# Tuning a nanobody against ferrous iron transport protein A

Target, ferrous iron transport protein A: MPLSMVEEGEPKTIVKVGGKEEVRKFLENLGFVDGTVVTVVSSLGGNMILKVKDSRVALGRDMASKIQVA

Starting nanobody: QVQLVESGGGLVQAGGSLRLSCAASRSTGSVLLMGWYRQAPGKQRELVADIYSDGRTKYADSVKGRFTIARDNAKNTAYLQMNSLKPEDTAVYYCNAILGGPVSRELWGQGTQVTVSS

Backbone model:
């Protein structure tokens, strides 16, 4: 399921990070790696605020759609 | 390059009030979230209040009814009105913000000391 479709407050586990290699490396450096738990803090139109590990990151919805969760 | 400029801390007697402010300099996009965390000696940093770009707010249970967060979107500035202060509110208060864009990490201010004497 794409991360962009996850409801606020529901913890999910990252299964796959898609996209081009540069994008994948960037997301991995922010903590978006397979097996990591991510929670949607807030959905604000075209942006999502996500809690990953001990920090919060905002992603555009298009970027979040490249992250598959279960 | 965006910086958070904090002000408003200090020493106050119990029952008193302080107002913190935090401005996001040089921001040309939306500021998705602004807020404060605090850290007392020997404790973990904890959320105090958040305000989102759509106007939603979130407060720690320990400050509900006493603290009010507001924002001025035209100035990219948030304000924390702290009323009925207690000695247990003594901490360093850190402004926090998240900007809009394809990807943005959260930003932190330098911290402002708030000391509430009994």
């Amino acid at each position: 399921m794409p991360l962009s479709m996850v409801e606020e407050g529901e913890p999910k586990t990252i299964v796959k990070v898609g996209g081009k290699e540069e994008v994948r490396k960037f997301l991995e450096n922010l903590g978006f790696v397979d097996g990591t738990v991510v929670t949607v803090v807030s959905s604000l139109g075209g942006n999502m605020i996500l809690k990953v590990k001990d920090s919060r990151v905002a992603l555009g919805r298009d970027m979040a759609s490249k992250i598959q969760v279960a | 390059q965006v910086q958070l400029v904090e002000s408003g801390g200090g020493l106050v007697q119990a029952g008193g009030s302080l107002r913190l402010s935090c401005a996001a300099s040089r921001s040309t996009g939306s500021v998705l979230l602004m807020g404060w965390y605090r850290q007392a000696p020997g404790k973990q940093r904890e959320l105090v209040a958040d305000i989102y770009s759509d106007g939603r707010t979130k407060y720690a249970d320990s400050v509900k009814g006493r603290f009010t967060i507001a924002r001025d979107n035209a100035k990219n500035t948030a304000y924390l009105q702290m009323n009925s202060l207690k000695p247990e509110d003594t901490a360093v208060y850190y402004c926090n913000a998240i900007l809009g864009g394809p990807v943005s990490r959260e930003l932190w201010g330098q911290g402002t000391q708030v000391t509430v004497s009994s």

The site spans a helix and several strands of the target. The nanobody's CDR3 forms backbone hydrogen bonds with target Arg56, Ala58 and Gly60, and reaches target Phe26 and Leu30 on the helix. CDR1 and CDR2 cover a hydrophobic patch around target Leu44 and Ile49, while binder Asp50 and Glu106 form salt bridges with target Arg56.

Every structure and binding outcome here is computed, not measured. Numbering runs sequentially along each chain and follows no antibody scheme. Target residues are always marked as such, and all others belong to the binder. Each mutant is built on, and compared with, the best design so far, called the template.

## Mutant 1

The predicted verdict on Arg105 to Glu is reduced binding. In the template, this CDR3 arginine rests against target Leu30, but the mutant cannot be placed reliably. The shorter side chain or its negative charge may suit the helix poorly. The starting design remains the template.

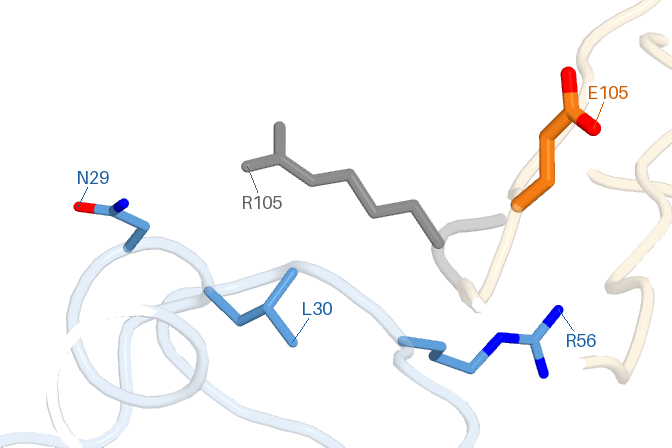
Arg105 to Glu, with the old side chain in gray, the new one in orange, and target Asn29, Leu30 and Arg56 in blue. In every panel, a dashed line is a polar contact in that particular model; a bond that most other predictions lack is treated as absent in the text.

## Mutant 2

Introduced together, Asp54 to Ile and Ser104 to Tyr give a predicted affinity that is severely compromised. Asp54 in CDR2 lies against target Leu44, and Ser104 in CDR3 pairs its backbone with target Ala58. With no dependable model of the new complex, neither mutation can be singled out, and both are dropped.

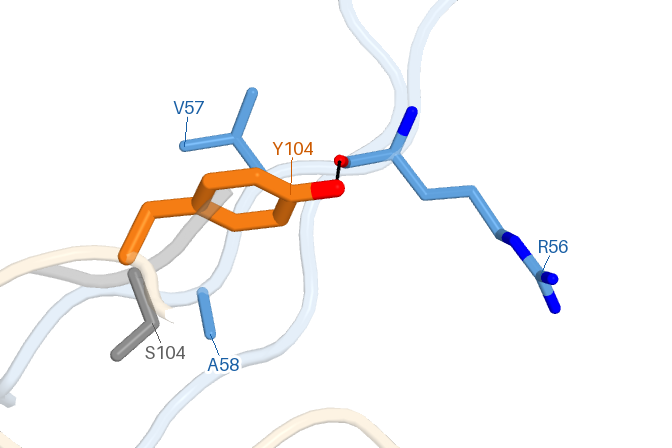
Ser104 to Tyr beside target Arg56, Val57 and Ala58.

## Mutant 3

Against the target, the form with Tyr52 to Leu and Arg105 to Lys is predicted to perform better than the template. In CDR2, Tyr52 spreads over target Val41, Ser42, Leu44 and Ile49, whereas leucine meets only target Leu44. Binder Arg56 moves its hydrogen bond from target Ser42 to the backbone of target Ser43. Lys105 keeps both the positive charge and the contact with target Leu30.

A smaller residue may let CDR2 settle more comfortably, though either mutation could be responsible. Both enter the template.

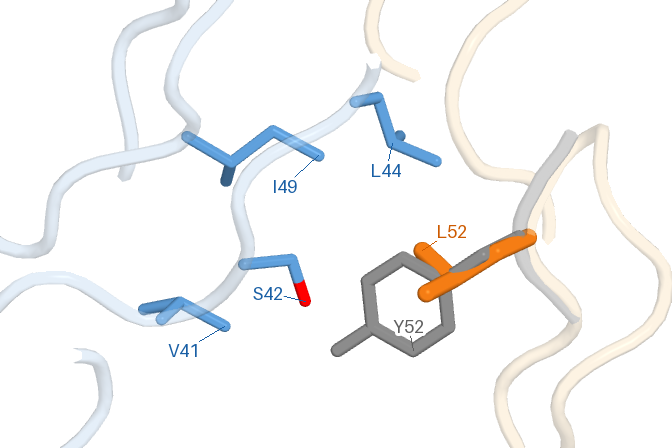
Tyr52 to Leu with target Val41, Ser42, Leu44 and Ile49.

## Mutant 4

Leu99 to Pro strengthens predicted binding to the target. Old and new residues alike only graze target Ala58, so contacts do not explain the gain. Proline restricts the backbone and may hold CDR3 in a useful shape. It is carried forward.

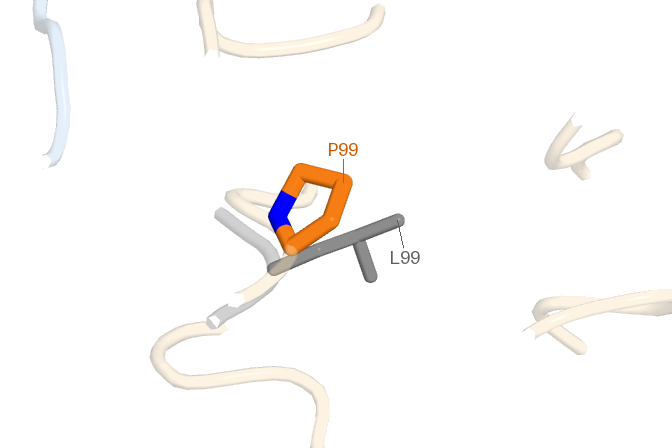
Leu99 to Pro, with no target residue near enough to be drawn.

## Mutant 5

With Leu52 to Phe, Ile98 to Trp and Glu106 to Asn, the binder is expected to bind far less avidly. In the template's CDR3, Ile98 nestles among target Ile49, Arg56 and Ala58, and Glu106 holds target Arg56 through hydrogen bonds and a salt bridge. Asparagine lacks that charge, and the two aromatic rings may crowd the interface, but no trustworthy pose emerges to show it. The template stands.

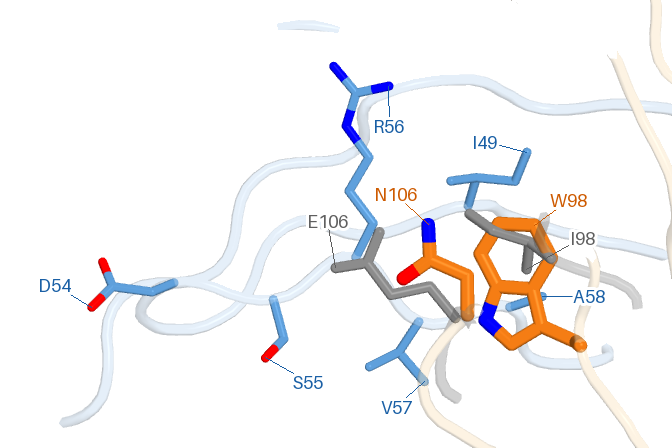
Ile98 to Trp and Glu106 to Asn with target Ile49 and target Asp54 through Ala58.

## Mutant 6

So here is how the Ser104 to Tyr mutant fares: it is predicted to bind about the same. The hydrogen bond to target Ala58 persists, as suits a bond made by the backbone, and the ring gains no steady contact. The template keeps serine.

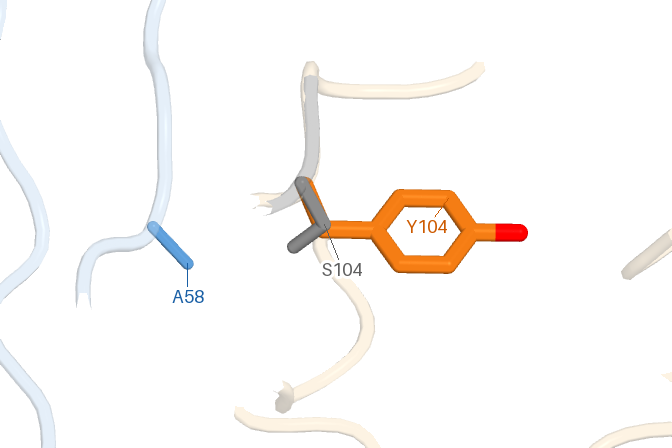
Ser104 to Tyr next to target Ala58.

## Mutant 7

The computed verdict on Arg56 to Lys with Ser104 to Tyr is reduced binding. Binder Arg56, in CDR2, forms a salt bridge with target Glu8 and a hydrogen bond to the backbone of target Ser43. Lysine keeps the charge but holds neither partner, perhaps for lack of reach. Since Tyr104 alone is neutral, lysine is the likely cause. The pair is set aside.

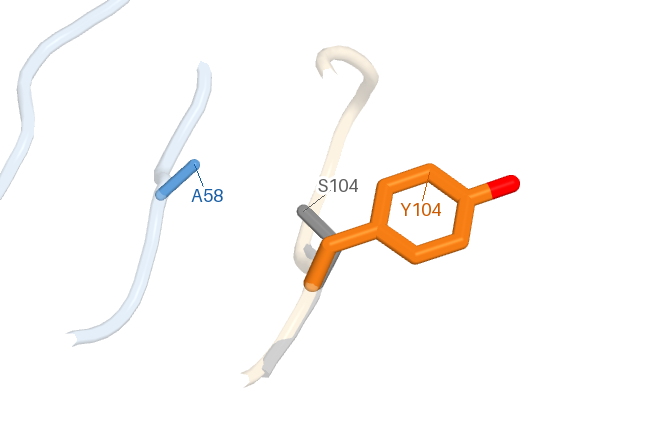
Ser104 to Tyr, shown with target Ala58.

## Mutant 8

Introduced into the binder, Asp50 to Pro, Ser53 to Tyr and Asn96 to Tyr give a much lower predicted affinity. Asp50 in CDR2 and Asn96 in CDR3 are both polar partners of target Arg56, while Ser53 only brushes target Leu44. The mutant's placement is uncertain, but replacing two of that arginine's partners is plausibly costly. None is kept.

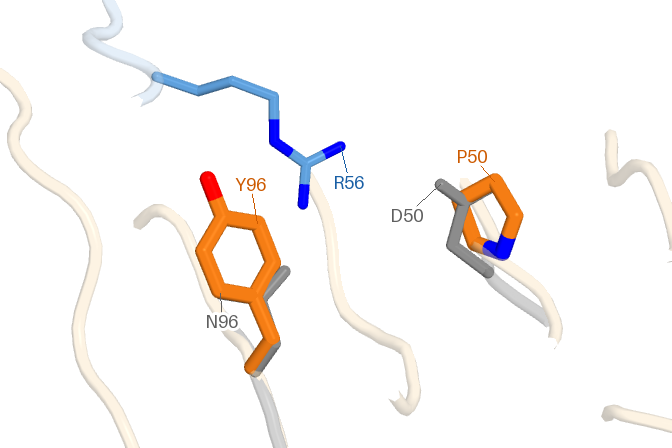
Asn96 to Tyr and Asp50 to Pro around target Arg56, with the mutant laid onto the template's pose.

## Mutant 9

Against the target, the Asp54 to Ile form is predicted to perform on a par with the template. Isoleucine still leans on target Leu44, while binder Arg56 loses its hydrogen bond to target Ser43, possibly offsetting any hydrophobic gain. Asp54 stays.

Both mutations of mutant 2 are thus neutral singly on this template, so their earlier cost may reflect the pairing or the older background.

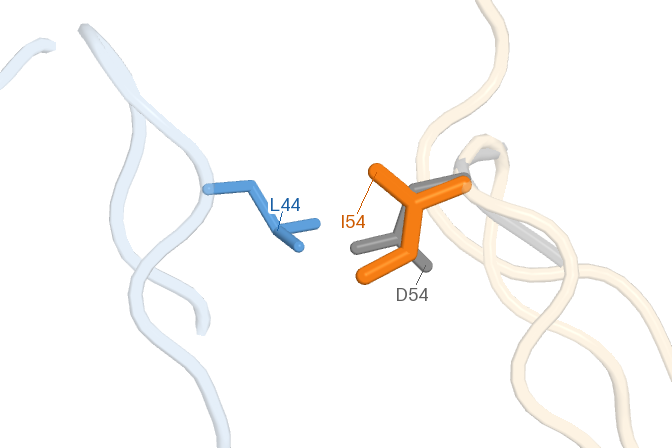
Asp54 to Ile beside target Leu44.

## Mutant 10

Combining Ile98 to Trp, Pro99 to Phe and Pro102 to Ile greatly weakens predicted binding. The template's Pro102 makes a backbone hydrogen bond with target Gly60, and the mutant yields no reliable complex. Removing two prolines may loosen CDR3, and tryptophan may overfill the space beside target Ile49. The template is unchanged.

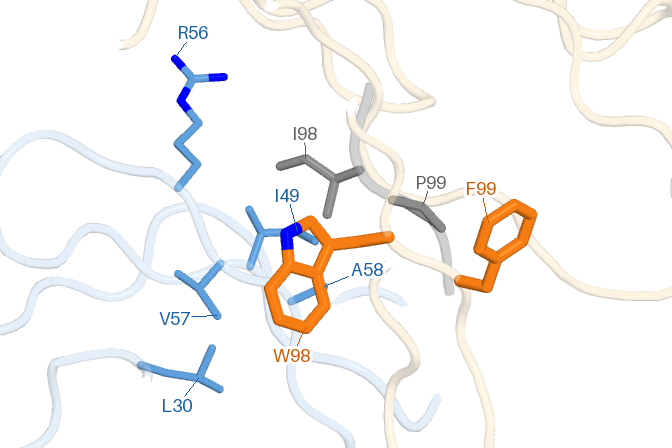
Ile98 to Trp and Pro99 to Phe with target Leu30, Ile49, Arg56, Val57 and Ala58.

## Mutant 11

With Ile98 to Tyr, the binder is expected to bind far less avidly. This single mutation shows that position 98 matters in its own right. No convincing pose is found, but the space between target Ile49, Arg56 and Ala58 probably suits a compact aliphatic group better than a ring, which would also fit both tryptophan mutants. Ile98 is retained.

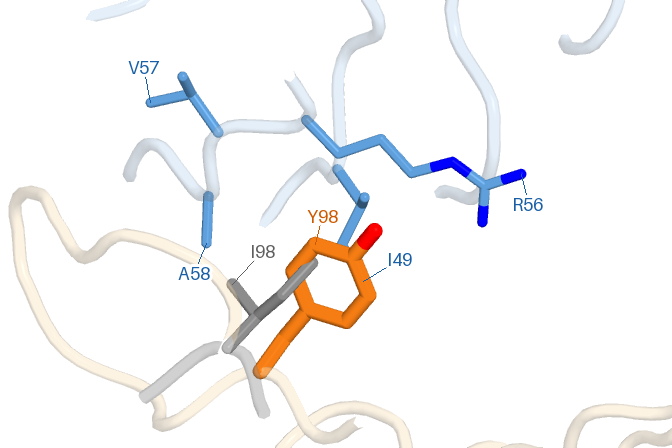
Ile98 to Tyr among target Ile49, Arg56, Val57 and Ala58.

## Mutant 12

The predicted verdict on Asp50 to Lys, Leu52 to Phe and Asn96 to Leu is sharply reduced binding. Target Arg56 loses its salt bridge with Asp50 and its hydrogen bond with Asn96, and Ile98 slips off target Ala58. Phe52 recovers the broad packing of the original tyrosine, which apparently cannot make up for the missing polar partners. All three are discarded.

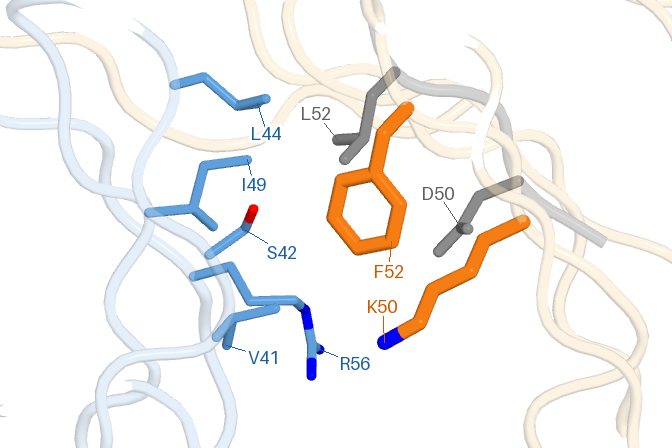
Leu52 to Phe and Asp50 to Lys with target Val41, Ser42, Leu44, Ile49 and Arg56.

## Mutant 13

Introduced together, Leu32 to Ile, Asp54 to Asn and Arg56 to Ser give a compromised predicted affinity. In CDR1, Ile32 keeps target Asn47 and Ile49 but lets go of target Leu44. Leu52 loses that leucine too, although Asn54 still touches it. Ser56 holds neither target Glu8 nor target Ser43. Thinner packing and lost polar links may both contribute, and the template stays.

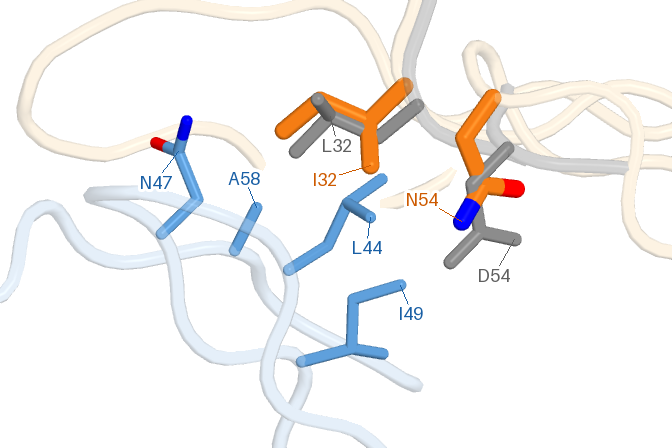
Leu32 to Ile and Asp54 to Asn with target Leu44, Asn47, Ile49 and Ala58.

## Mutant 14

Against the target, the Leu52 to Asn form is predicted to perform worse than the template. Asparagine still reaches target Leu44, but Leu32 and Asp54 no longer do, and binder Arg56 loses its salt bridge with target Glu8. A polar amide on this hydrophobic patch seems to unsettle its neighbors. Leucine remains.

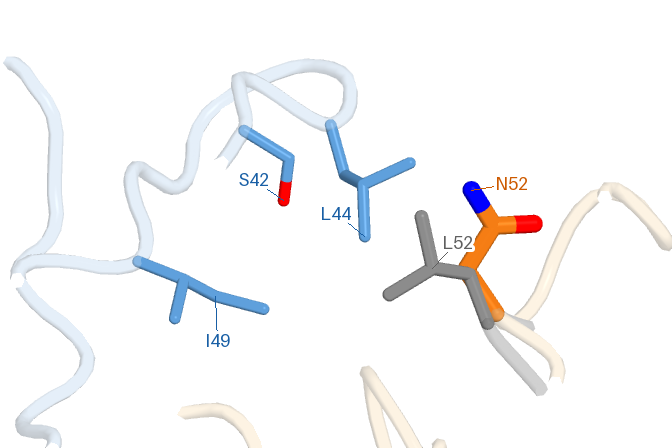
Leu52 to Asn near target Ser42, Leu44 and Ile49.

## Mutant 15

Combining Arg56 to Lys, Val103 to Pro and Ser104 to Tyr strengthens predicted binding. In CDR3, Val103 lies against target Phe26, Leu59 and Met63, whereas proline only skims target Leu30. Tyr104 now settles on target Phe26 and Leu30 while keeping its backbone bond to target Ala58. Pro102 loses its bond to target Gly60, and Lys56 has no stable partner.

Only Pro103 separates this design from mutant 7, so it makes the difference in this background, probably by reshaping the loop so that the ring meets the helix. All three mutations join the template.

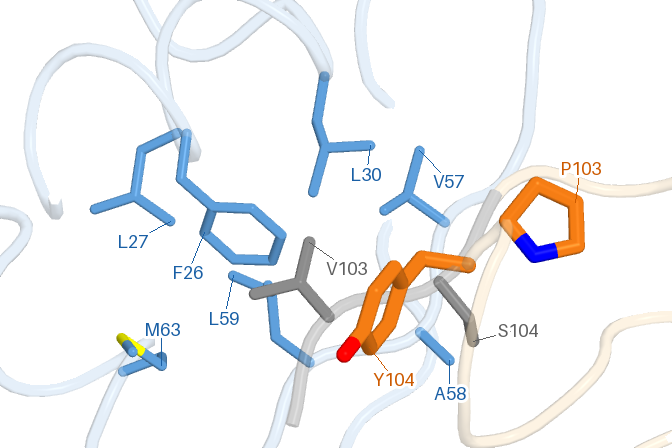
Ser104 to Tyr and Val103 to Pro with target residues including Phe26, Leu30, Ala58, Leu59 and Met63.

## Mutant 16

With Asp50 to Arg and Leu52 to Ile, the binder is expected to bind much less avidly. Asp50 only lightly touches target Arg56 in this template, and Arg50 finds no lasting contact. Ile52 stays on target Leu44, but Ile98 loses target Ile49 and Ala58. A long, positive side chain near target Arg56 may push the surfaces apart, though its effect is not isolated. Neither mutation is adopted.

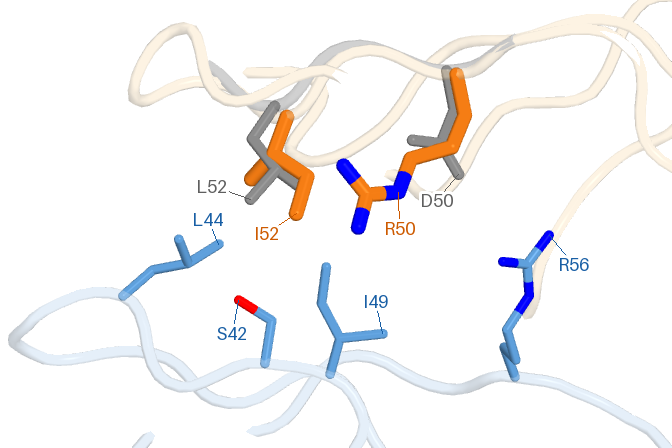
Leu52 to Ile and Asp50 to Arg with target Ser42, Leu44, Ile49 and Arg56.

## Mutant 17

Here is how the mutant with Asp54 to Tyr, Pro99 to Leu and Tyr104 to Ser fares: it is predicted to bind far worse. It undoes the helpful proline at 99, takes the ring off target Phe26 and Leu30, and adds bulk by target Leu44. Without a credible pose, these effects cannot be separated. The template holds.

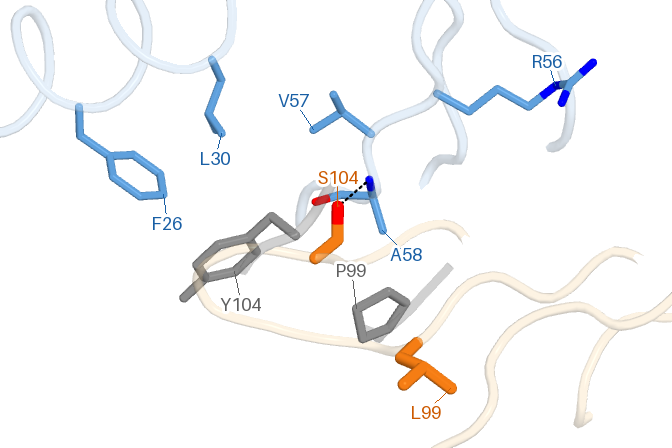
Tyr104 to Ser and Pro99 to Leu with target Phe26, Leu30, Arg56, Val57 and Ala58.

## Mutant 18

For Pro103 to Asn with Tyr104 to Glu, the computed verdict is greatly reduced binding. The new arrangement is unresolved, but the loop loses a backbone restraint, and a carboxylate is probably a poor substitute for a ring against target Phe26 and Leu30. Both mutations are dropped.

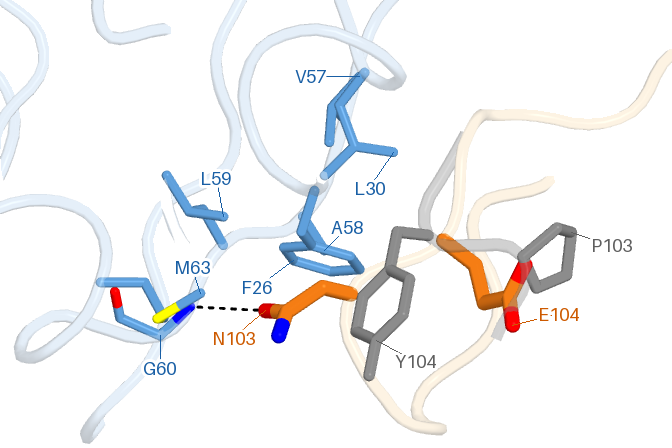
Tyr104 to Glu and Pro103 to Asn with target residues including Phe26, Leu30, Ala58 and Met63.

## Mutant 19

Introduced into the binder, Ser53 to Arg, Asn96 to Leu and Ile98 to Pro give a severely compromised predicted affinity. Leucine cannot make the side-chain hydrogen bond that Asn96 offers target Arg56, and proline is unlikely to fill the place of Ile98 against target Ile49 and Ala58. These are inferences, as the mutant has no well-defined pose. It is not carried forward.

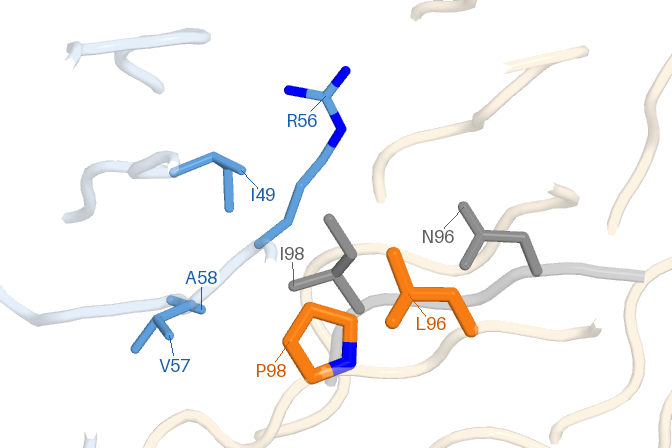
Ile98 to Pro and Asn96 to Leu with target Ile49, Arg56, Val57 and Ala58.

## The resulting design

The best design overall is mutant 15: QVQLVESGGGLVQAGGSLRLSCAASRSTGSVLLMGWYRQAPGKQRELVADILSDGKTKYADSVKGRFTIARDNAKNTAYLQMNSLKPEDTAVYYCNAIPGGPPYKELWGQGTQVTVSS

It carries Tyr52 to Leu, Arg56 to Lys, Leu99 to Pro, Val103 to Pro, Ser104 to Tyr and Arg105 to Lys. It is predicted to bind far better than the starting nanobody, with moderate confidence in the modelled interface.

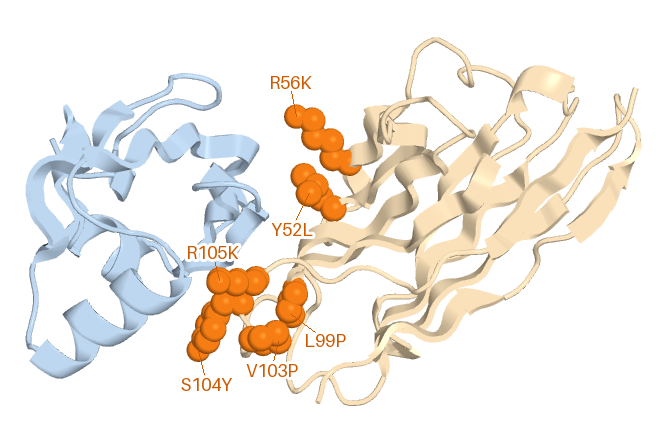
The whole final complex, with the target in pale blue, the binder in pale orange and the side chains that differ from the start as orange spheres.

## What this target wants from a binder

Along the target's strands, the predictions favor compact, hydrophobic Ile98 against target Ile49 and Ala58, with Asn96 and Glu106 as polar partners for target Arg56 and Asp50 nearby. They favor leucines at 32, 33 and 52 over the patch formed by target Leu44 and Ile49. Position 54, alongside, accepts aspartate or, in one background, isoleucine.

In CDR3, they favor backbone pairing through positions 104 and 106, with prolines at 99 and 103. Tyr104 covers target Phe26 and Leu30 when Pro103 accompanies it, and a long, positive side chain at 105 also meets target Leu30.

The predictions disfavor an aromatic ring at 98, asparagine at 52 and glutamate at 105. On the evidence of combined mutations only, they also disfavor a positive charge at 50, replacing Asn96 or Glu106, and giving up binder Arg56 without a compensating gain elsewhere.